A binder for this site on the ribonuclease P protein component from Chitinophagaceae has to satisfy several kinds of chemistry at once. Exposed hydrophobic side chains on a helix and neighboring strands lie among charged groups and polar loops, and burying the former risks taking water from the latter. The structures described here are computed, and every verdict on binding is a prediction drawn from those models, not a measurement.

The target sequence is: MAKQFTLNKTERLKRRKIIEQLFSEGRAVTAFPIRVQYKMVDQLAVPLQAGFSVSSRNFKRAVDRNRIKRLIREAYRLQKLPLEQALQTKEQQLALFLIYTGKELPAYALVKEKVEVVLKKLLQTVNGVK

The starting design, a helical minibinder of 72 residues, is: DKRLKRRIARDYIRAHIYTLGQVESEEEETEETKKLEKLFRRLRRIYMGFYKGGDDPREVYRKMREVIKKMQ

The two are predicted to dock like this:
């Protein structure tokens, strides 16, 4: 099993109190149409947890919102490993919430590209570069 | 009481995501996005009164719903 590309239950951000902290006290990085709300935390058993969201105002049909969330989740799953490894090395834990802010259904290529950009920005933050 | 506190948090998070969806999907600031951001800052102050200040959840929720209605 290719463990580094999994996104199991322990890697999913679901605890309400952490989500509340993220949106009340967290910071953000953006590469439109992807925004990531993030916060360093100390309550996780794993280095990195992520949640995924799409504005229901921009997309009224659940099938469209679920499709966009699946695209973001897949792009994140395939690209998260360098960030996970840096967090593990530094013994830090990070909570993320990846939000689609665009008005149009995206192609996967766009999602993959912009998720890469935001994850690289977060990696720079974790490594102490800006 | 616990259910109300959860609803306060849920509605705040939803309003935050909604605001991000509207503001960040616009190429330039508009009067509509400026108004939305101003309303969200008011909502955030109300929520922080609950979250950190211990304000009464019933009154917090009432005020939040008034602001959220204007945002939509």
């Amino acid at each position: 099993m290719a463990k580094q590309f999994t996104l199991n239950k322990t890697e999913r951000l679901k605890r309400r109190k952490i989500i509340e902290q993220l949106f009340s006290e967290g910071r953000a990085v953006t590469a439109f149409p992807i925004r990531v709300q993030y916060k360093m935390v100390d309550q996780l058993a794993v280095p990195l947890q992520a949640g995924f969201s799409v504005s229901s105002r921009n997309f009224k049909r659940a099938v469209d919102r679920n499709r966009i969330k699946r695209l973001i989740r897949e792009a994140y799953r395939l690209q998260k490993l360098p960030l996970e490894q840096a967090l593990q090395t530094k013994e830090q834990q990070l909570a993320l919430f990846l939000i689609y802010t665009g008005k149009e259904l995206p192609a996967y290529a766009l999602v993959k590209e912009k998720v890469e950009v935001v994850l690289k920005k977060l990696l720079q933050t974790v490594n102490g570069v800006k | 009481d616990k259910r109300l506190k959860r609803r306060i948090a849920r509605d705040y998070i939803r309003a935050h995501i909604y605001t991000l969806g509207q503001v960040e999907s616009e190429e330039e600031e508009t009067e509509e996005t400026k108004k939305l951001e101003k309303l969200f800052r008011r909502l955030r102050r109300i929520y922080m009164g609950f979250y950190k200040g211990g304000d009464d959840p019933r009154e917090v929720y009432r005020k939040m719903r008034e602001v959220i209605k204007k945002m939509q």

Each mutant is made from, and compared with, the best design so far, called the incumbent.

The binder's Ala9 and His16, both in helix 1, rest against the target's Glu20 and Phe23, respectively. Is the interaction likely to be reinforced by Ala9Leu together with His16Tyr?

Result: No, it is likely to be greatly undermined. The mutant cannot be placed reliably on the target, so its contacts are unknown. Both side chains grow, and crowding is plausible, but neither replacement can be singled out.

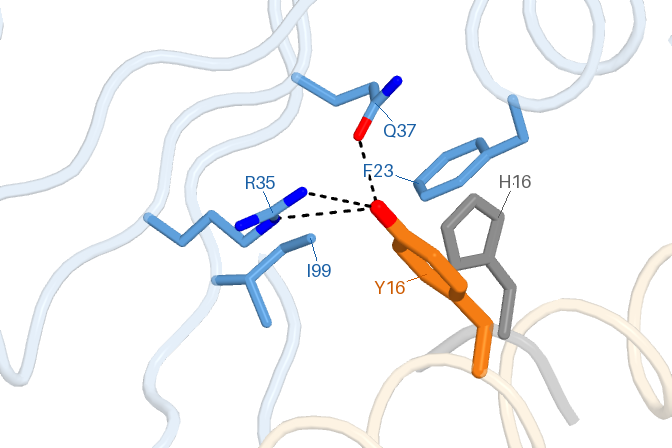
His16Tyr near target Phe23, Arg35, Gln37 and Ile99, with the old side chain gray, the new one orange and target residues blue. Only one of the repeated predictions is pictured each time, with dashes for its possible hydrogen bonds; the text counts only contacts that most of the models share.

From helix 2, the binder's Arg44 hydrogen-bonds to the backbone of target Phe23 and Ser24. Is this binder improved by Arg44Ile?

Result: It appears not; predicted binding worsens sharply. No dependable binding arrangement emerges. A branched, nonpolar side chain may sit badly beside these polar backbone groups, and the lost hydrogen bonds need not be the cause.

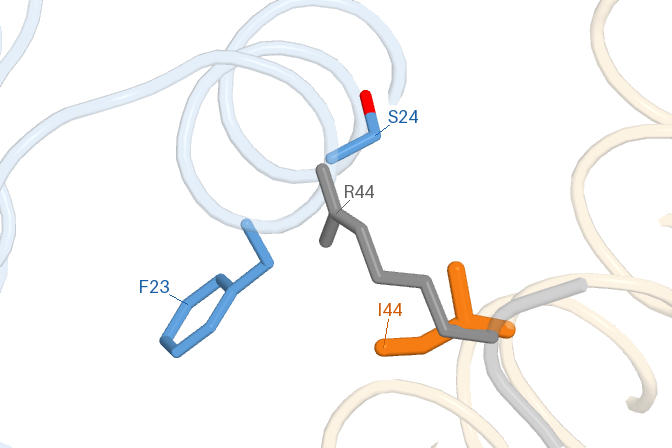
Arg44Ile beside target Phe23 and Ser24.

The binder's His16 touches target Phe23, and its Glu26, in the loop after helix 1, forms a salt bridge with target Lys103. Which direction does the predicted affinity move with His16Tyr and Glu26Ser?

Result: Upward, and this mutant becomes the incumbent. Tyr16 keeps the Phe23 contact, lies against target Gln37 and hydrogen-bonds to target Arg35 and Gln37. Ser26 makes no lasting contact, while binder Gln22 now meets target Arg57. A ring tipped with a hydroxyl seems suited to this boundary between hydrophobic and polar surface, although the two replacements share the credit. Since tyrosine fits here, suspicion for the earlier loss shifts toward Ala9Leu.

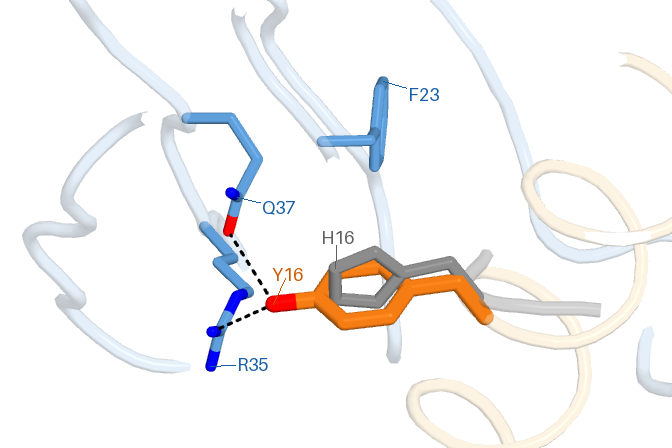
His16Tyr with target Phe23, Arg35 and Gln37.

At the end of helix 1, the binder's Ser25 nestles against target Phe32, Gly102 and Lys103. Is the interaction likely to be reinforced by Ser25Gln?

Result: No, it is likely undermined. Gln25 retains Phe32 and Lys103 but not Gly102. Binder Gly21, Gln22 and Arg44 also lose their links to target Asn58, Arg57 and Phe23, respectively, which suggests that the longer side chain nudges the binder out of position.

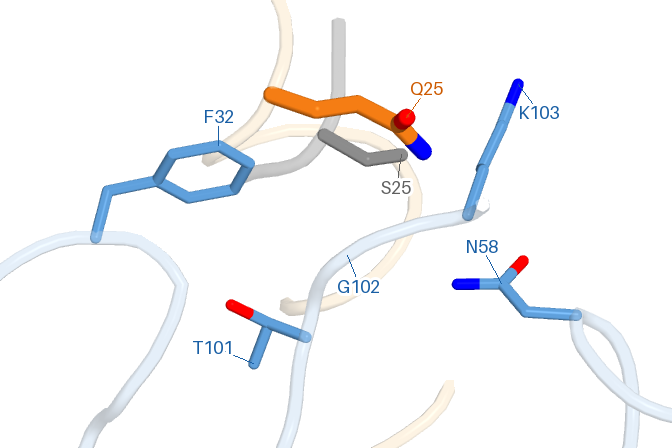
Ser25Gln among target Phe32, Asn58, Thr101, Gly102 and Lys103.

The binder's Met48, in helix 2, only grazes target Ser24. Is this binder improved by Met48Asn?

Result: It appears not; modeled binding becomes much weaker. Asn48 has no consistent partner on the target, and binder Arg44 loses its hydrogen bonds to the target backbone. Methionine may support the arrangement of the binder's helices, a job for which short, polar asparagine is poorly equipped.

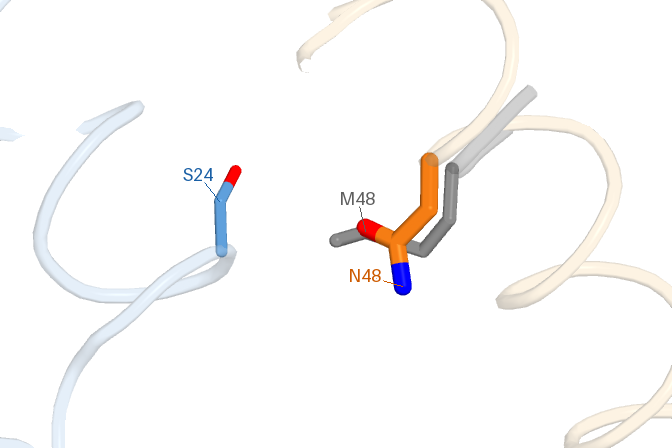
Met48Asn near target Ser24.

The binder's Arg7, early in helix 1, makes no sustained contact with the target. Which direction does the predicted affinity move with Arg7Lys?

Result: Nowhere; it stays about the same, and the incumbent stands. Lys7 also stays clear of the target. Exchanging one long, positive side chain for another away from the interface probably disturbs little.

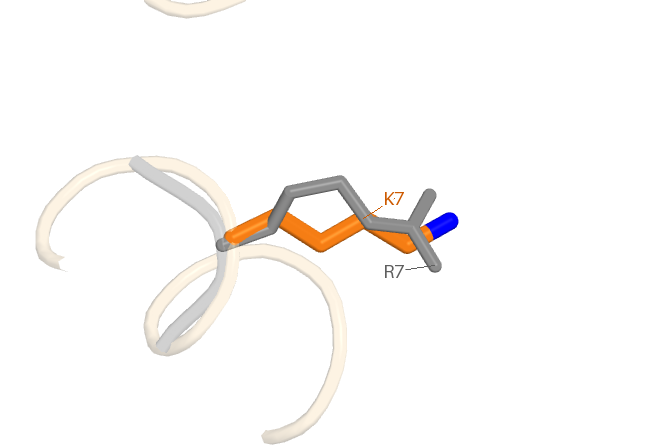
Arg7Lys, with no target residue close enough to be drawn.

In helix 1, the backbone of binder Gly21 hydrogen-bonds to target Asn58. In helix 2, binder Tyr51 lies against target Ser24 and Glu25 and hydrogen-bonds to the latter. Is the interaction likely to be reinforced by Gly21Pro with Tyr51Phe?

Result: No, it is likely undermined. Pro21 touches target Ser55 and Asn58, and Phe51 stays against Ser24 and Glu25, but both hydrogen bonds vanish. Binder Ile17 and Leu20 gain contacts, while binder Glu24 and Ser25 lose some. Proline may distort the helix and phenylalanine lacks a hydroxyl, so either could be responsible.

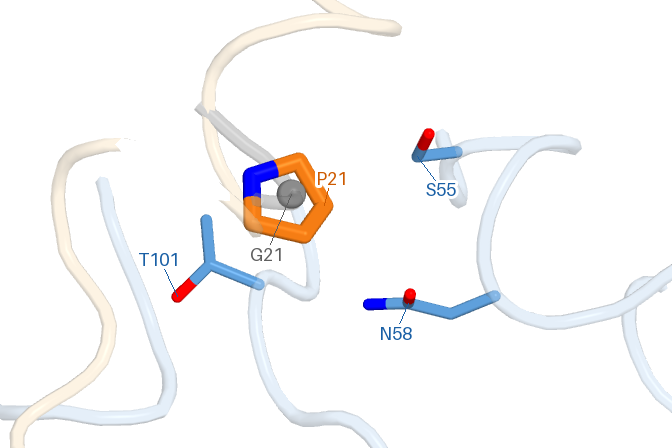
Gly21Pro with target Ser55, Asn58 and Thr101.

The binder's Met71, in helix 3, brushes target Arg57. Is this binder improved by Met71Asp?

Result: It appears not; predicted binding worsens. Asp71 forms a salt bridge with Arg57, but binder Gln22 loses contact with that arginine, and binder Gly21 loses its bond to target Asn58. The new charge pair may draw the target loop away from helix 1, costing more than it returns.

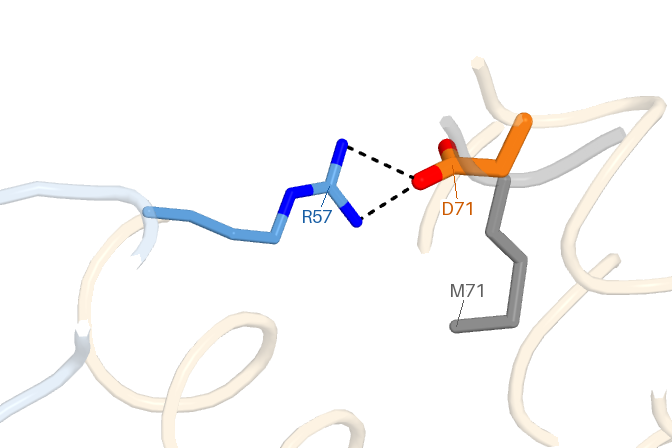
Met71Asp next to target Arg57.

The binder's Tyr51 sets its ring against target Ser24 and Glu25 and hydrogen-bonds to that glutamate. Which direction does the predicted affinity move with Tyr51Phe alone?

Result: Steeply downward. Phe51 touches target Gln21, Ser24 and Glu25, and binder Lys52 gains a salt bridge with Glu25, yet these do not compensate. Only the hydroxyl has been removed, so its bond to the carboxylate probably matters. The contacts do not explain why the loss is milder when Gly21Pro accompanies it.

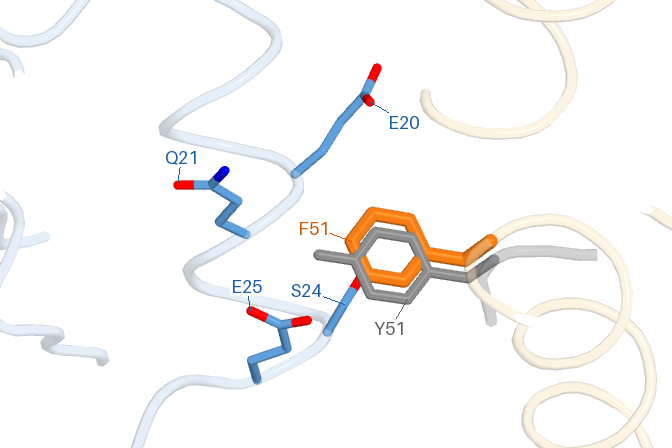
Tyr51Phe facing target Glu20, Gln21, Ser24 and Glu25.

From helix 1, the binder's Ile13 fits against Ile19, Glu20 and Phe23 on the target's helix. Is the interaction likely to be reinforced by Ile13Tyr?

Result: No, it is likely to be severely undermined. The model finds no convincing way to seat the mutant. A large, rigid ring probably does not fit where the two helices meet.

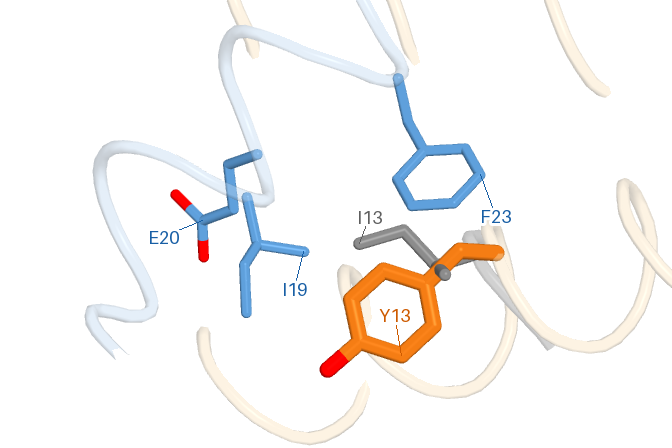
Ile13Tyr near target Ile19, Glu20 and Phe23.

The binder's Tyr18, in helix 1, leans on Arg57 in a target loop. Is this binder improved by Tyr18Asn?

Result: It appears so; predicted binding strengthens, and this mutant becomes the incumbent. Asn18 still touches Arg57 and adds hydrogen bonds to target Ser55 and the backbone of Ser56 and Arg57. A compact amide can both donate and accept hydrogen bonds, which likely suits this polar loop better than a bulky ring does.

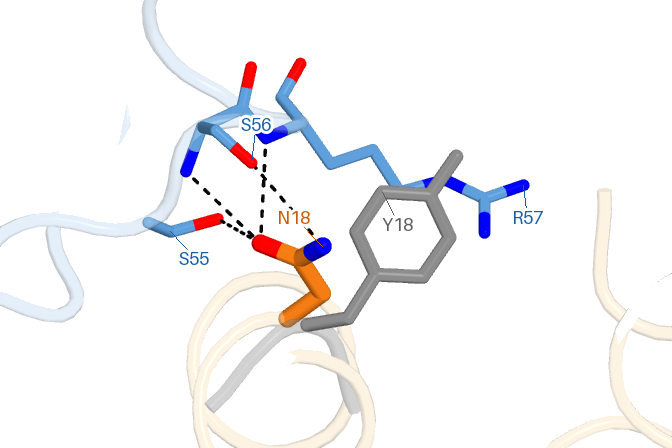
Tyr18Asn alongside target Ser55, Ser56 and Arg57.

In the new incumbent's helix 1, Ile13 contacts target Glu20 and Phe23. Binder Glu24, farther along, touches target Phe32, forms a salt bridge with Arg35 and hydrogen-bonds to Thr101. Which direction does the predicted affinity move with Ile13Met and Glu24Asp?

Result: Downward. Met13 contacts target Ile19 and Phe23 but not Glu20. Asp24 keeps the salt bridge and still touches Phe32 and Thr101, but the Thr101 hydrogen bond goes, as does binder Tyr16's bond to Arg35. Aspartate's shorter reach or methionine's different shape could account for the decline.

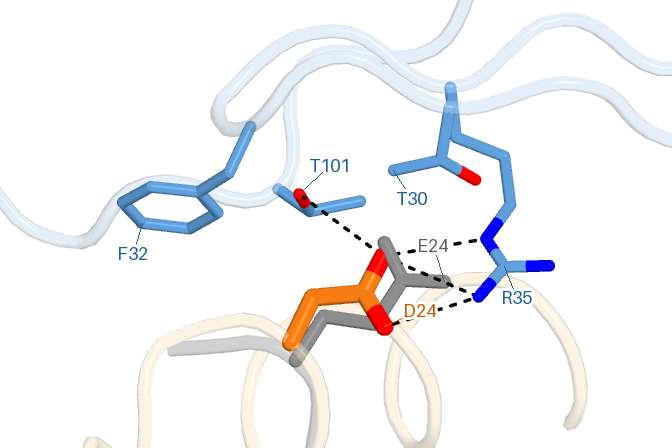
Glu24Asp with target Thr30, Phe32, Arg35 and Thr101.

The binder's Gly21 has no side chain and meets target Asn58 through a backbone hydrogen bond. Is the interaction likely to be reinforced by Gly21Asn?

Result: No, it is likely undermined. Asn21 touches target Ser55, Asn58 and Thr101 and hydrogen-bonds to the backbone of Thr101 and Gly102. Binder Ser25 also reaches Gly102. However, the bond to Asn58 disappears, along with binder Gln22's contact with target Arg57. Glycine may allow a close approach that a side chain spoils, which would also fit the proline mutant.

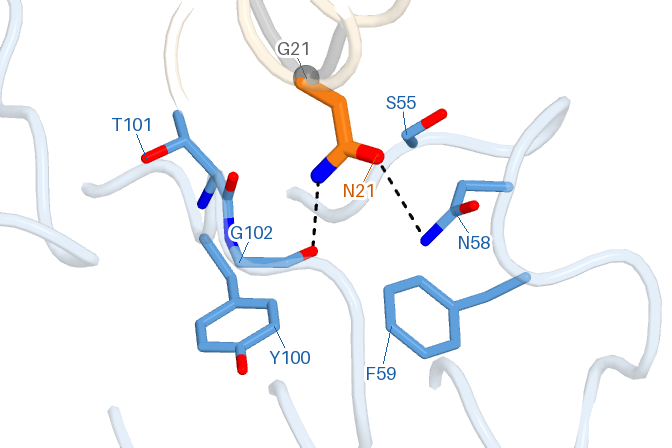
Gly21Asn among target Ser55, Asn58, Phe59, Tyr100, Thr101 and Gly102.

The binder's Arg44 still hydrogen-bonds to the backbone of target Phe23 and Ser24. Is this binder improved by Arg44Gln?

Result: It appears not; predicted binding hardly changes, so the incumbent stays. Gln44 makes no persistent target contact. Binder Tyr16 loses its bond to target Arg35 and its contact with Gln37, and binder Tyr47 loses a bond to target Ser24. The contacts do not explain this tolerance, but arginine's bonds seem dispensable, pointing to isoleucine's shape or nonpolar character as the earlier problem.

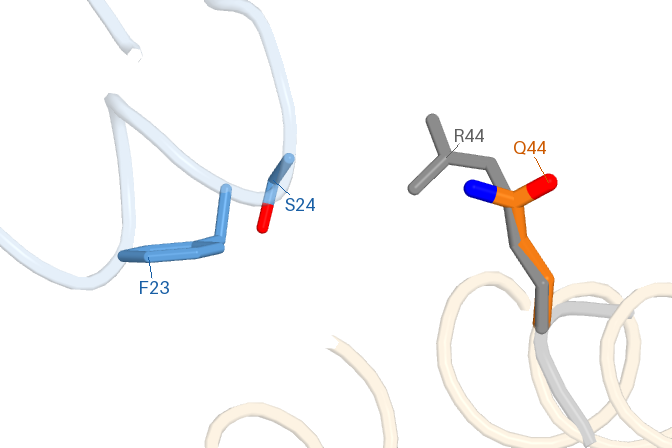
Arg44Gln beside target Phe23 and Ser24.

The binder's Arg14, in helix 1, makes only glancing contact with target Ser56. Which direction does the predicted affinity move with Arg14His?

Result: Nowhere; it stays roughly level, and the replacement is not kept. His14 does not engage the target in any steady way, and the arginine probably contributes little to begin with.

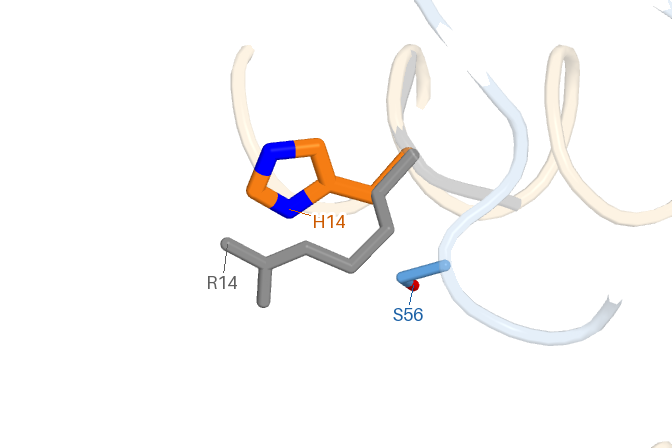
Arg14His near target Ser56.

The incumbent's Ser25 sits against target Phe32 and Lys103. Is the interaction likely to be reinforced by Ser25His?

Result: No, it is likely undermined. His25 keeps both partners, but neighboring binder Glu24 loses its snug fit against target Phe32 and Thr101 while gaining a hydrogen bond to Thr30. As with glutamine, added bulk here seems to displace other contacts.

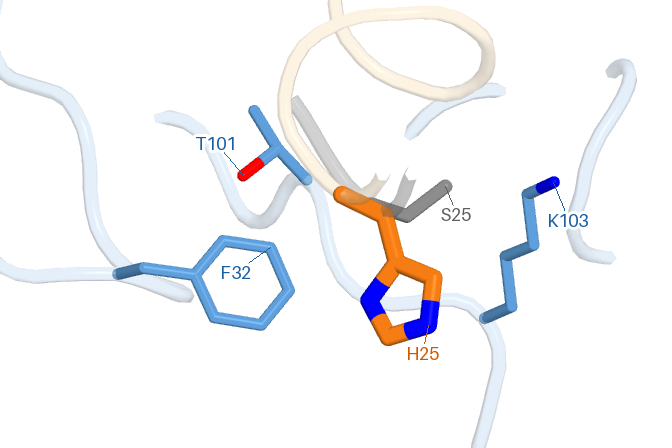
Ser25His with target Phe32, Thr101 and Lys103.

The best design overall carries His16Tyr, Tyr18Asn and Glu26Ser, and is predicted to bind far better than the starting design. Its sequence is: DKRLKRRIARDYIRAYINTLGQVESSEEETEETKKLEKLFRRLRRIYMGFYKGGDDPREVYRKMREVIKKMQ

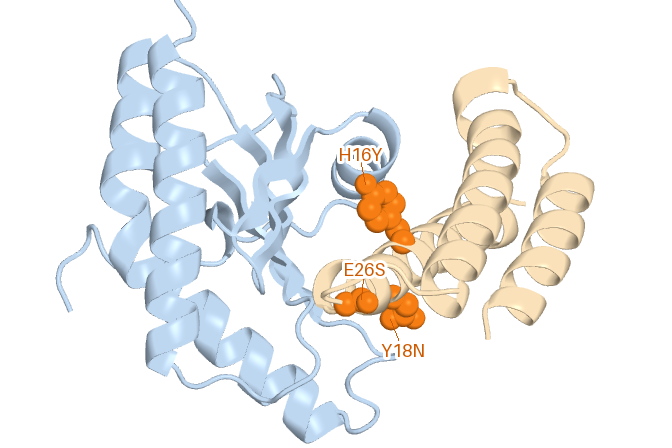
The whole final complex, with the target pale blue, the binder pale orange and the side chains that differ from the start as orange spheres.

The predictions favor a binder whose first helix covers the target's hydrophobic patch and meets the surrounding polar groups with side chains of matching reach. Binder Ile13 and Ile17 cover target Phe23, and Tyr16 extends from that patch toward target Arg35 and Gln37. A small amide at binder position 18 suits the target loop from Ser55 to Arg57. Binder Glu24 links target Arg35 and Thr101, although its length is never tested alone. Glycine is preferred at binder position 21, serine at 25 and, more tentatively, alanine at 9.

On helix 2, the models favor the hydroxyl of Tyr51 facing target Glu25, methionine at 48, and a long polar side chain such as arginine or glutamine at 44. Binder positions 7 and 14 tolerate the replacements tried. The predictions argue against a bulky ring at 13, larger residues at 21 or 25, isoleucine at 44, asparagine at 48 and aspartate at 71. They also discourage adding a salt bridge or hydrogen bond that comes at the expense of the surrounding fit.